Interviewer: The target is an Mth938 domain-containing protein from Eucestoda, with this sequence: MASPKILKMSWGSISLEKIGEDGKPVKGEEVVYRDAKAWPGGSCAWDWNKTGTSHWKGITREDVEDLKAKGAEVVVLTRGQWAFLHVPPEIVKELEGLNLKVIVERSPIAMETYNKLVTEGQRVAGLFHTTC

The starting design is a 76-residue minibinder: SEEEEEMFPKKFDEFLDMFDEFLAENPEAMAEMEEKMKELKKAMEQGASMKELMKMMKEVMKEMKRIKKEKKKKNQ

Where do they meet?

Designer: Two binder helices lie against target loops, notably Trp11, Ser54 to Trp56, Trp82 to Phe84, Thr131 and Cys132. All structures and binding effects here are computed and await experimental testing. Every substitution is in the binder, and each mutant is compared with its parent, the best design so far.

Interviewer: Take Pro9→Leu with Asp20→Phe, in the first helix. Pro9 rests against target Trp56, while Asp20 hydrogen-bonds to target Trp11, Thr131 and Cys132.

Designer: The predicted loss is large, and the mutant finds no reliable placement. Phenylalanine cannot replace a carboxylate's hydrogen bonds, though either substitution could be responsible.

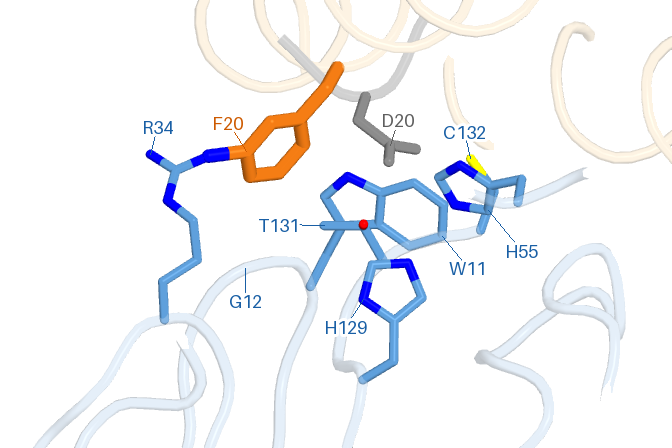
Asp20→Phe near target Trp11, Thr131 and Cys132, with the old side chain gray, the new one orange and target residues blue. The close-ups each come from a single predicted structure, whose polar contacts are dashed; the text follows the consensus of the predictions, so the two can differ.

Interviewer: What about Pro9→Glu with Phe19→Arg? Besides Pro9's contact with target Trp56, this involves Phe19's with target Trp11 and Trp82.

Designer: It badly underperforms in silico, with no dependable binding arrangement. Both substitutions put charge where nonpolar side chains met tryptophans, which may be costly.

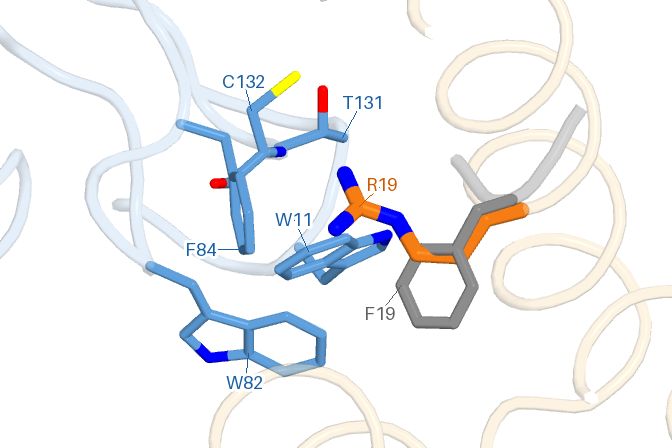
Phe19→Arg near target Trp11, Trp82 and Phe84.

Interviewer: And Asp20→Trp with Leu23→Val? Asp20 makes those hydrogen bonds, and Leu23 touches target Trp11 and Trp82.

Designer: The modelled interaction gets far weaker, and the binder's position becomes uncertain. Tryptophan may crowd a polar spot, while valine may be too short for the target's rings.

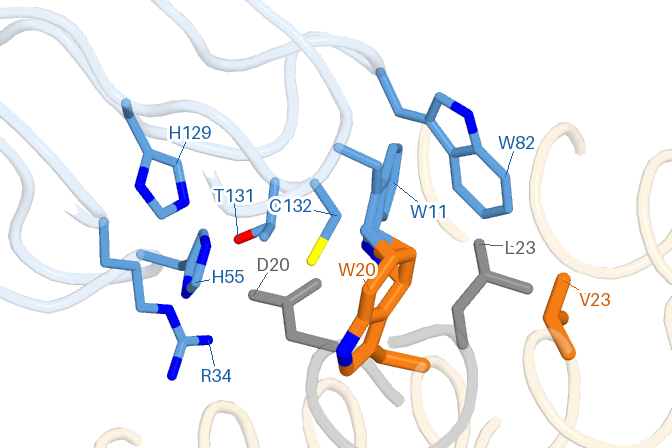
Asp20→Trp and Leu23→Val near target Trp11, Trp82 and Thr131.

Interviewer: Consider Asp17→Leu with Met37→Leu. Asp17 grazes target His55, and Met37, in the second helix, meets target Trp82 and Phe84.

Designer: That is computed to be unfavorable. Leu37 keeps both partners and Leu17 has no lasting contact, but binder residues 19 and 20 lose contacts with target Trp11. The contacts don't reveal which substitution causes that.

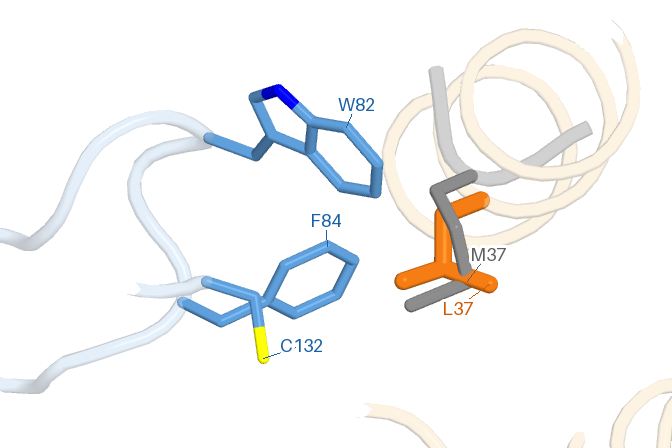
Met37→Leu near target Trp82, Phe84 and Cys132.

Interviewer: How about Leu23→Ser with Leu40→Arg? Leu23 spans target Trp11 and Trp82, and Leu40 touches target Phe84.

Designer: This mutant is predicted to bind much more weakly. Ser23 retains only target Trp11, Arg40 makes no stable contact, and the binder shifts, losing hydrogen bonds from its Asp13 and Asp20. The leucines probably help seat the helices on the aromatic surface.

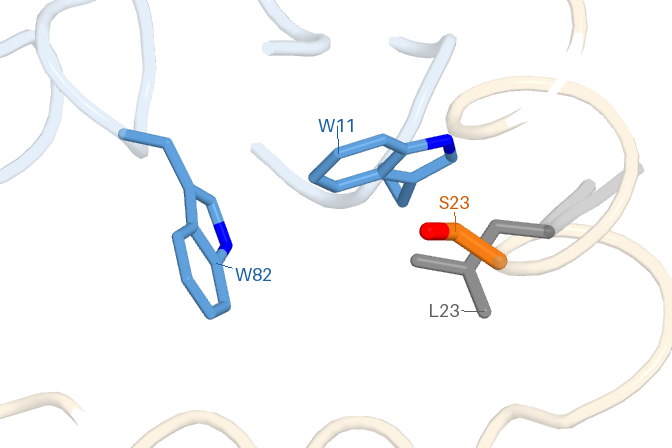
Leu23→Ser near target Trp11 and Trp82.

Interviewer: Next is Lys11→Met with Leu16→Met. Lys11 has no consistent partner, while Leu16 sits against target His55, Phe84 and Cys132.

Designer: Predicted binding is essentially unchanged, so the parent stays. Met11 is also unengaged and Met16 keeps all three partners, though binder Asp20 loses its bond to target Trp11. Flexible, nonpolar methionine seems an adequate stand-in for leucine.

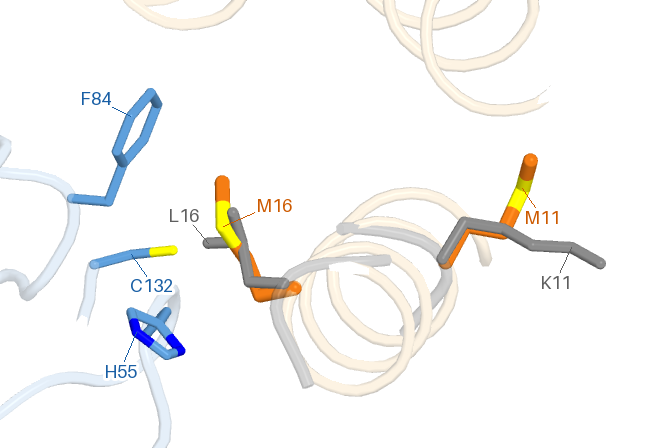
Leu16→Met and Lys11→Met, with target His55, Phe84 and Cys132.

Interviewer: What of Asp13→Tyr with Glu34→Gln? Asp13 hydrogen-bonds to target Ser54 and the backbone of His55 and Trp56. Glu34 lies against target Trp82.

Designer: It underperforms in silico. Tyr13 leans on target His55, Trp56 and His86 without those bonds, and Gln34 moves to target Trp11. The binder shifts, gaining bonds through its Asp17 but losing contacts at Phe8, Pro9 and Phe12. Aspartate may help fix the helix in place.

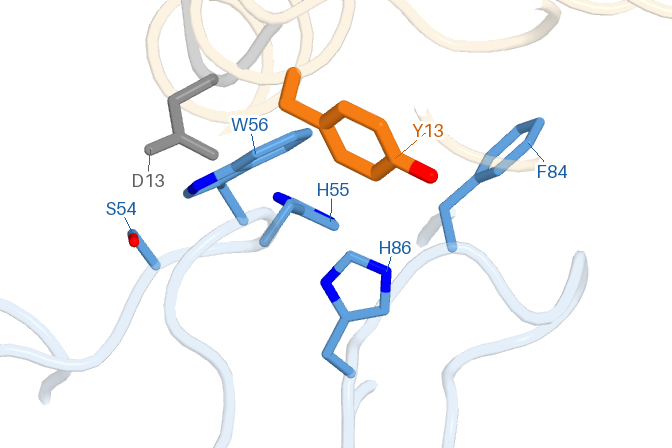
Asp13→Tyr near target Ser54, His55, Trp56 and His86.

Interviewer: Then Phe19→Val with Glu34→Lys? Both original residues touch target Trp82, and Phe19 also reaches Trp11.

Designer: There is a predicted gain, and this becomes the parent. Val19 only brushes target Trp82, while Lys34 keeps that contact. A smaller side chain might ease crowding, or lysine might suit the electron-rich ring, but the contacts don't settle it.

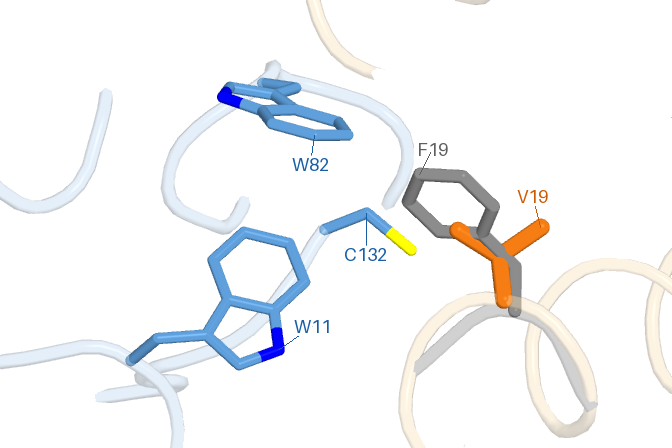
Phe19→Val near target Trp11, Trp82 and Cys132.

Interviewer: Now Leu16→Pro with Leu23→Gly. Leu16 contacts target His55, Phe84 and Cys132, and Leu23 the target's Trp11 and Trp82.

Designer: This is computed to be strongly unfavorable, with no trustworthy docking position. Proline and glycine both tend to disrupt helices, and they strip away nonpolar surface too.

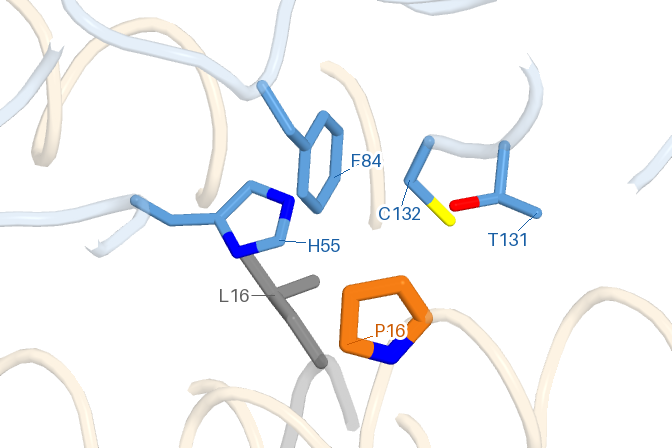
Leu16→Pro near target His55, Phe84 and Cys132.

Interviewer: And Asp13→Gly with Lys41→Arg? Asp13 bonds to the target's Ser54 loop. Lys41 touches target Ala83 and Phe84 and bonds to Ala83's backbone, close to the like-charged target Arg79.

Designer: The modelled interaction gets weaker. Gly13 loses its contacts, and Arg41 touches the same two residues without the backbone bond. Binder Asp20's bond to target Trp11 also goes. The missing hydrogen bonds probably outweigh a new contact between binder Met44 and target Trp56.

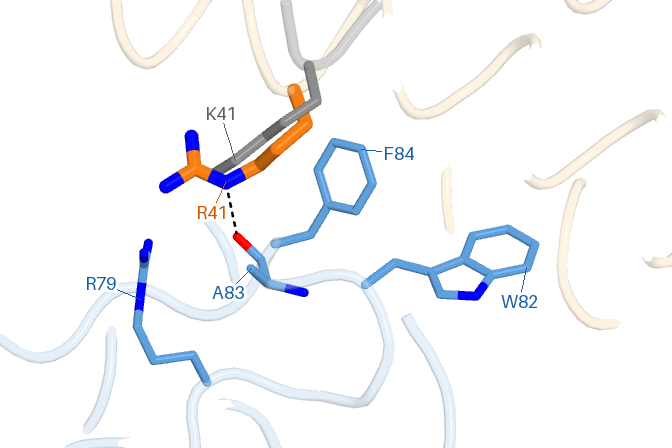
Lys41→Arg near target Arg79, Ala83 and Phe84.

Interviewer: What happens with Phe12→Tyr and Leu40→Gly? Both original residues meet target Phe84, and Phe12 also meets His55 and Trp56.

Designer: The result is a predicted loss. Tyr12 keeps target His55 and Trp56, but neither new residue holds Phe84. Leaving that ring less covered is a plausible cause.

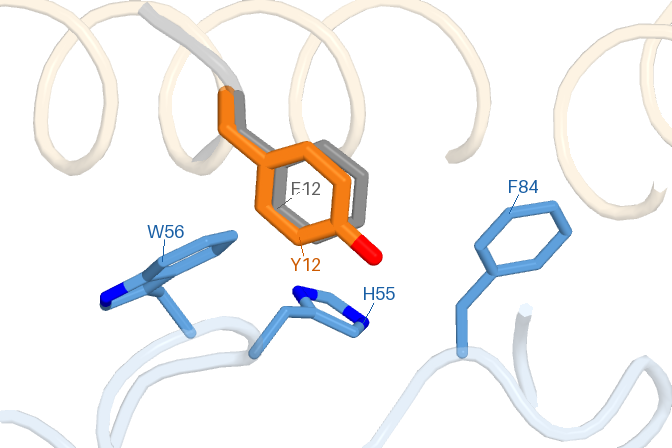
Phe12→Tyr near target His55, Trp56 and Phe84.

Interviewer: Take Met37→Ala with Met44→Glu. Both methionines touch target Phe84, and Met37 also touches Trp82.

Designer: The mutant is predicted to bind more weakly. Ala37 still reaches both rings, but Glu44 disengages, and binder Asp20 loses its bonds to target Trp11 and Cys132. A tiny side chain and a charged one likely cover this oily patch less well.

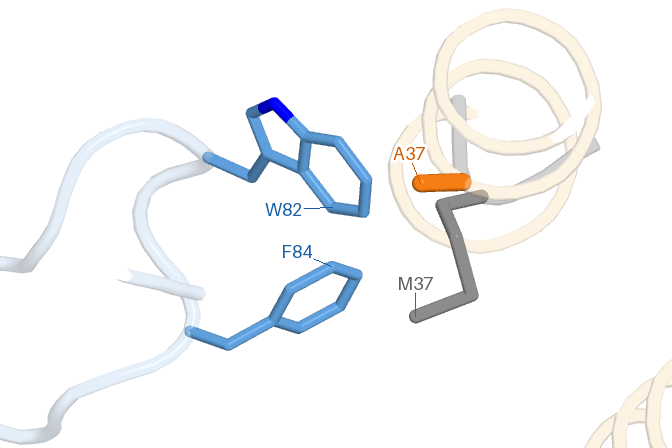
Met37→Ala near target Trp82 and Phe84.

Interviewer: How about Leu16→Ile with Ala24→Ile? Leu16 meets target His55, Phe84 and Cys132, while Ala24 hardly reaches target Trp11.

Designer: It outperforms the parent in silico, so both isoleucines carry forward. Ile16 keeps the same partners, Ile24 reaches target Gly12 and Arg34, and binder Asp20 nestles against target Cys132. The broader interface may explain it, though the two effects can't be separated.

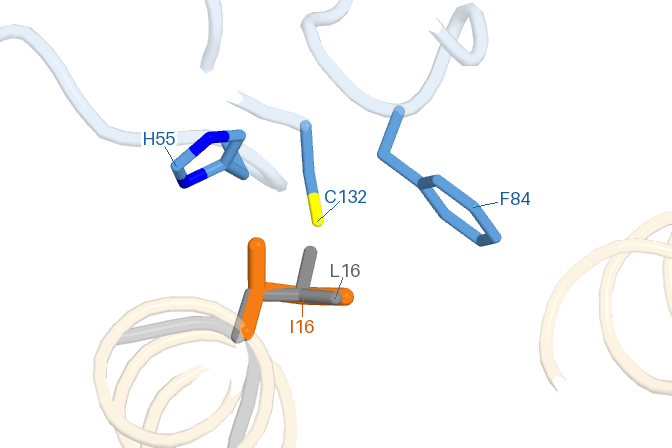
Leu16→Ile near target His55, Phe84 and Cys132.

Interviewer: Next, Ile16→Ala with Lys41→Ala. Ile16 has those three partners, and Lys41 engages target Ala83 and Phe84 near Arg79.

Designer: That pair is computed to be unfavorable. Ala16 retains only target His55 and Ala41 only Phe84, while neighboring contacts with target Cys132 and Trp82 disappear. Any relief of charge repulsion apparently fails to repay the lost contacts.

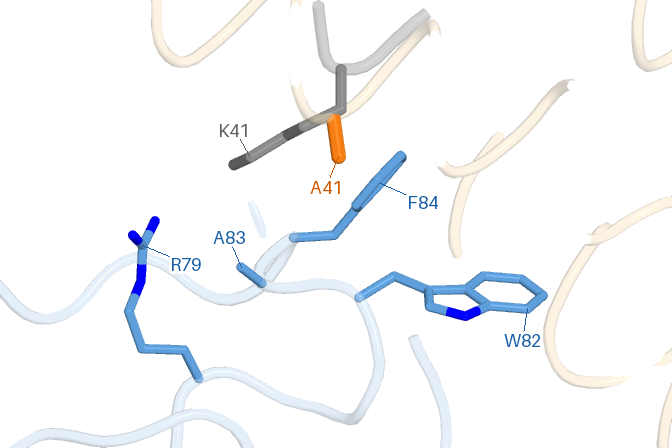
Lys41→Ala near target Arg79, Ala83 and Phe84.

Interviewer: And Leu23→Phe with Ile24→Thr? Leu23 touches target Trp11 and Trp82, and Ile24 touches target Gly12 and Arg34.

Designer: A large loss is predicted. Phe23 keeps only target Trp11, and Thr24 trades its contacts for a hydrogen bond to that tryptophan. A salt bridge from binder Glu21 to target Arg34 also breaks. Position 23 may need leucine's shape, although it never changes alone.

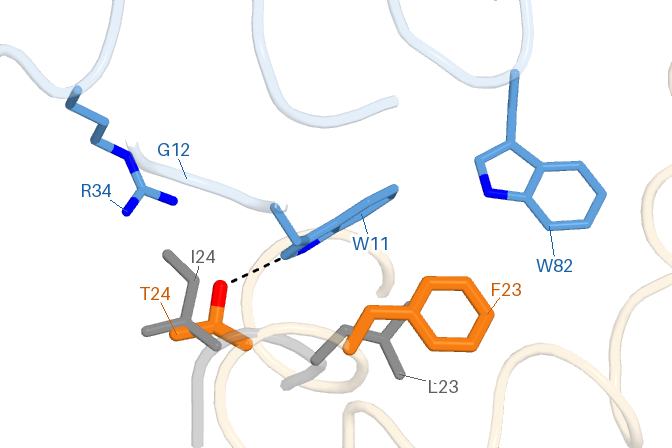
Leu23→Phe and Ile24→Thr near target Trp11, Gly12, Arg34 and Trp82.

Interviewer: What about Phe12→Trp with Lys34→Gln? Phe12 contacts target His55, Trp56 and Phe84, and Lys34 contacts target Trp82.

Designer: In silico it is about level with the parent, which stays. Trp12 keeps target Trp56 and Phe84 but not His55, Gln34 keeps target Trp82, and binder Leu40 leaves target Phe84. The larger ring may compensate, and positive charge at position 34 seems dispensable.

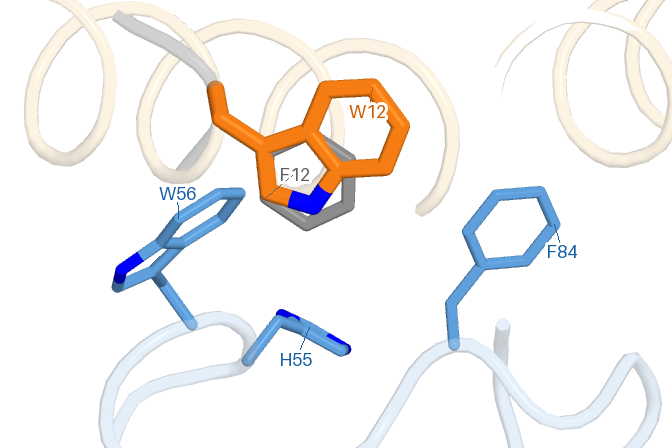
Phe12→Trp near target His55, Trp56 and Phe84.

Interviewer: Consider Asp13→Leu with Lys34→Arg. Asp13 hydrogen-bonds to target Ser54, His55 and Trp56, while Lys34 rests on target Trp82.

Designer: The modelled interaction weakens. Leu13 touches all three residues without hydrogen bonding, binder Arg34 keeps target Trp82, and binder Phe12 loses target His55. Simple contact seems a poor replacement for aspartate's bonds.

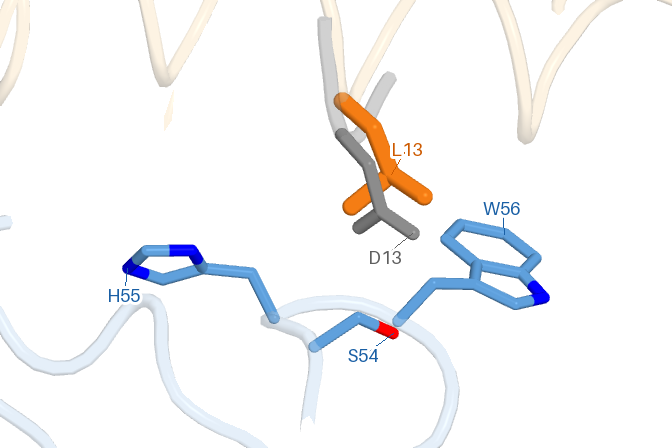
Asp13→Leu near target Ser54, His55 and Trp56.

Interviewer: Then Ile16→Phe with Ile24→Glu? Ile16 meets target His55, Phe84 and Cys132, and Ile24 meets target Gly12 and Arg34.

Designer: This mutant underperforms in silico. Phe16 keeps its partners and Glu24 forms a salt bridge with target Arg34. However, binder Phe12 loses target Phe84, and binder Asp20 loses bonds to target Trp11 and Cys132. The bulkier ring may displace its neighbors.

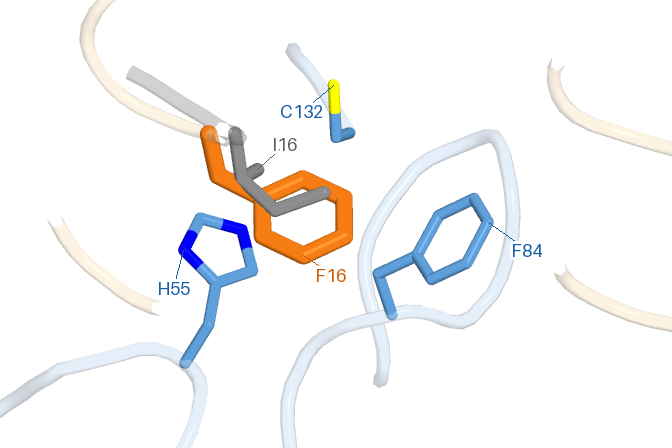
Ile16→Phe near target His55, Phe84 and Cys132.

Interviewer: And Phe8→Asp with Asp13→Tyr? Phe8 lies against target Trp56, and Asp13 bonds to that same loop.

Designer: It is predicted to bind more weakly. Asp8 disengages, Tyr13 touches target His55 and Trp56 without hydrogen bonds, and binder Phe12 loses all its partners. New bonds to target His55 and His129, from binder Asp17 and Asp20, apparently don't compensate.

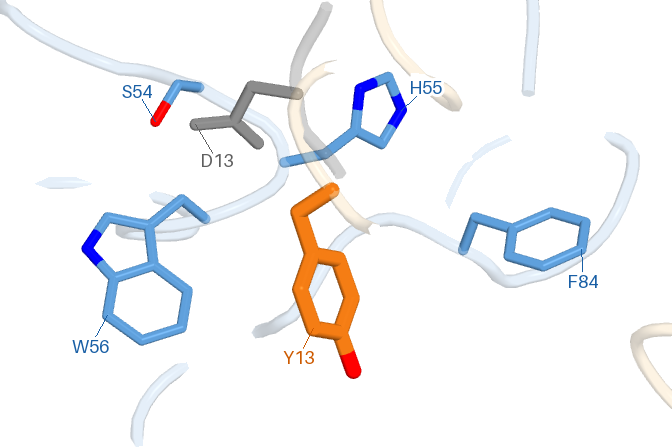
Asp13→Tyr near target Ser54, His55, Trp56 and Phe84.

Interviewer: Which design comes out best overall?

Designer: The one carrying Leu16→Ile, Phe19→Val, Ala24→Ile and Glu34→Lys. It is predicted to bind much more tightly than the starting design, with a confidently modelled interface.

Its sequence is: SEEEEEMFPKKFDEFIDMVDEFLIENPEAMAEMKEKMKELKKAMEQGASMKELMKMMKEVMKEMKRIKKEKKKKNQ

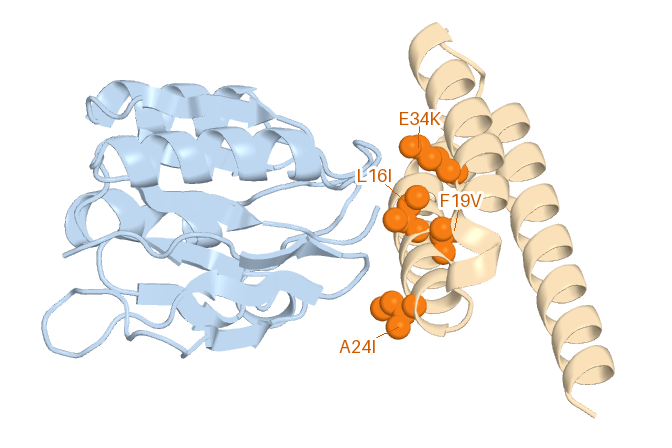
The final complex, with the target pale blue, the binder pale orange and side chains that differ from the start as orange spheres.

Interviewer: So what does this target want from a binder?

Designer: The predictions favor nonpolar cover for its aromatic loops, held in place by two aspartates. Since substitutions come in pairs, individual preferences remain inferences. Binder Asp13 bonds to the target's Ser54 loop, and binder Asp20 to target Trp11, Thr131 and Cys132. Every mutant replacing either shows a predicted loss.

On the first helix, the predictions favor Phe8 and Pro9 against target Trp56, phenylalanine or tryptophan at 12, and a medium nonpolar side chain at 16. Leu23 bridges target Trp11 and Trp82, Val19 suffices beside target Cys132, and Ile24 and Glu21 engage target Arg34. On the second helix, Met30, Met37, Leu40 and Met44 cover the target's rings, lysine or glutamine suits position 34, and Lys41 bonds to target Ala83.

The predictions argue against replacing the aspartates, adding charge at the nonpolar positions, putting glycine or proline mid-helix, making position 16 much smaller or larger, and swapping out Leu23.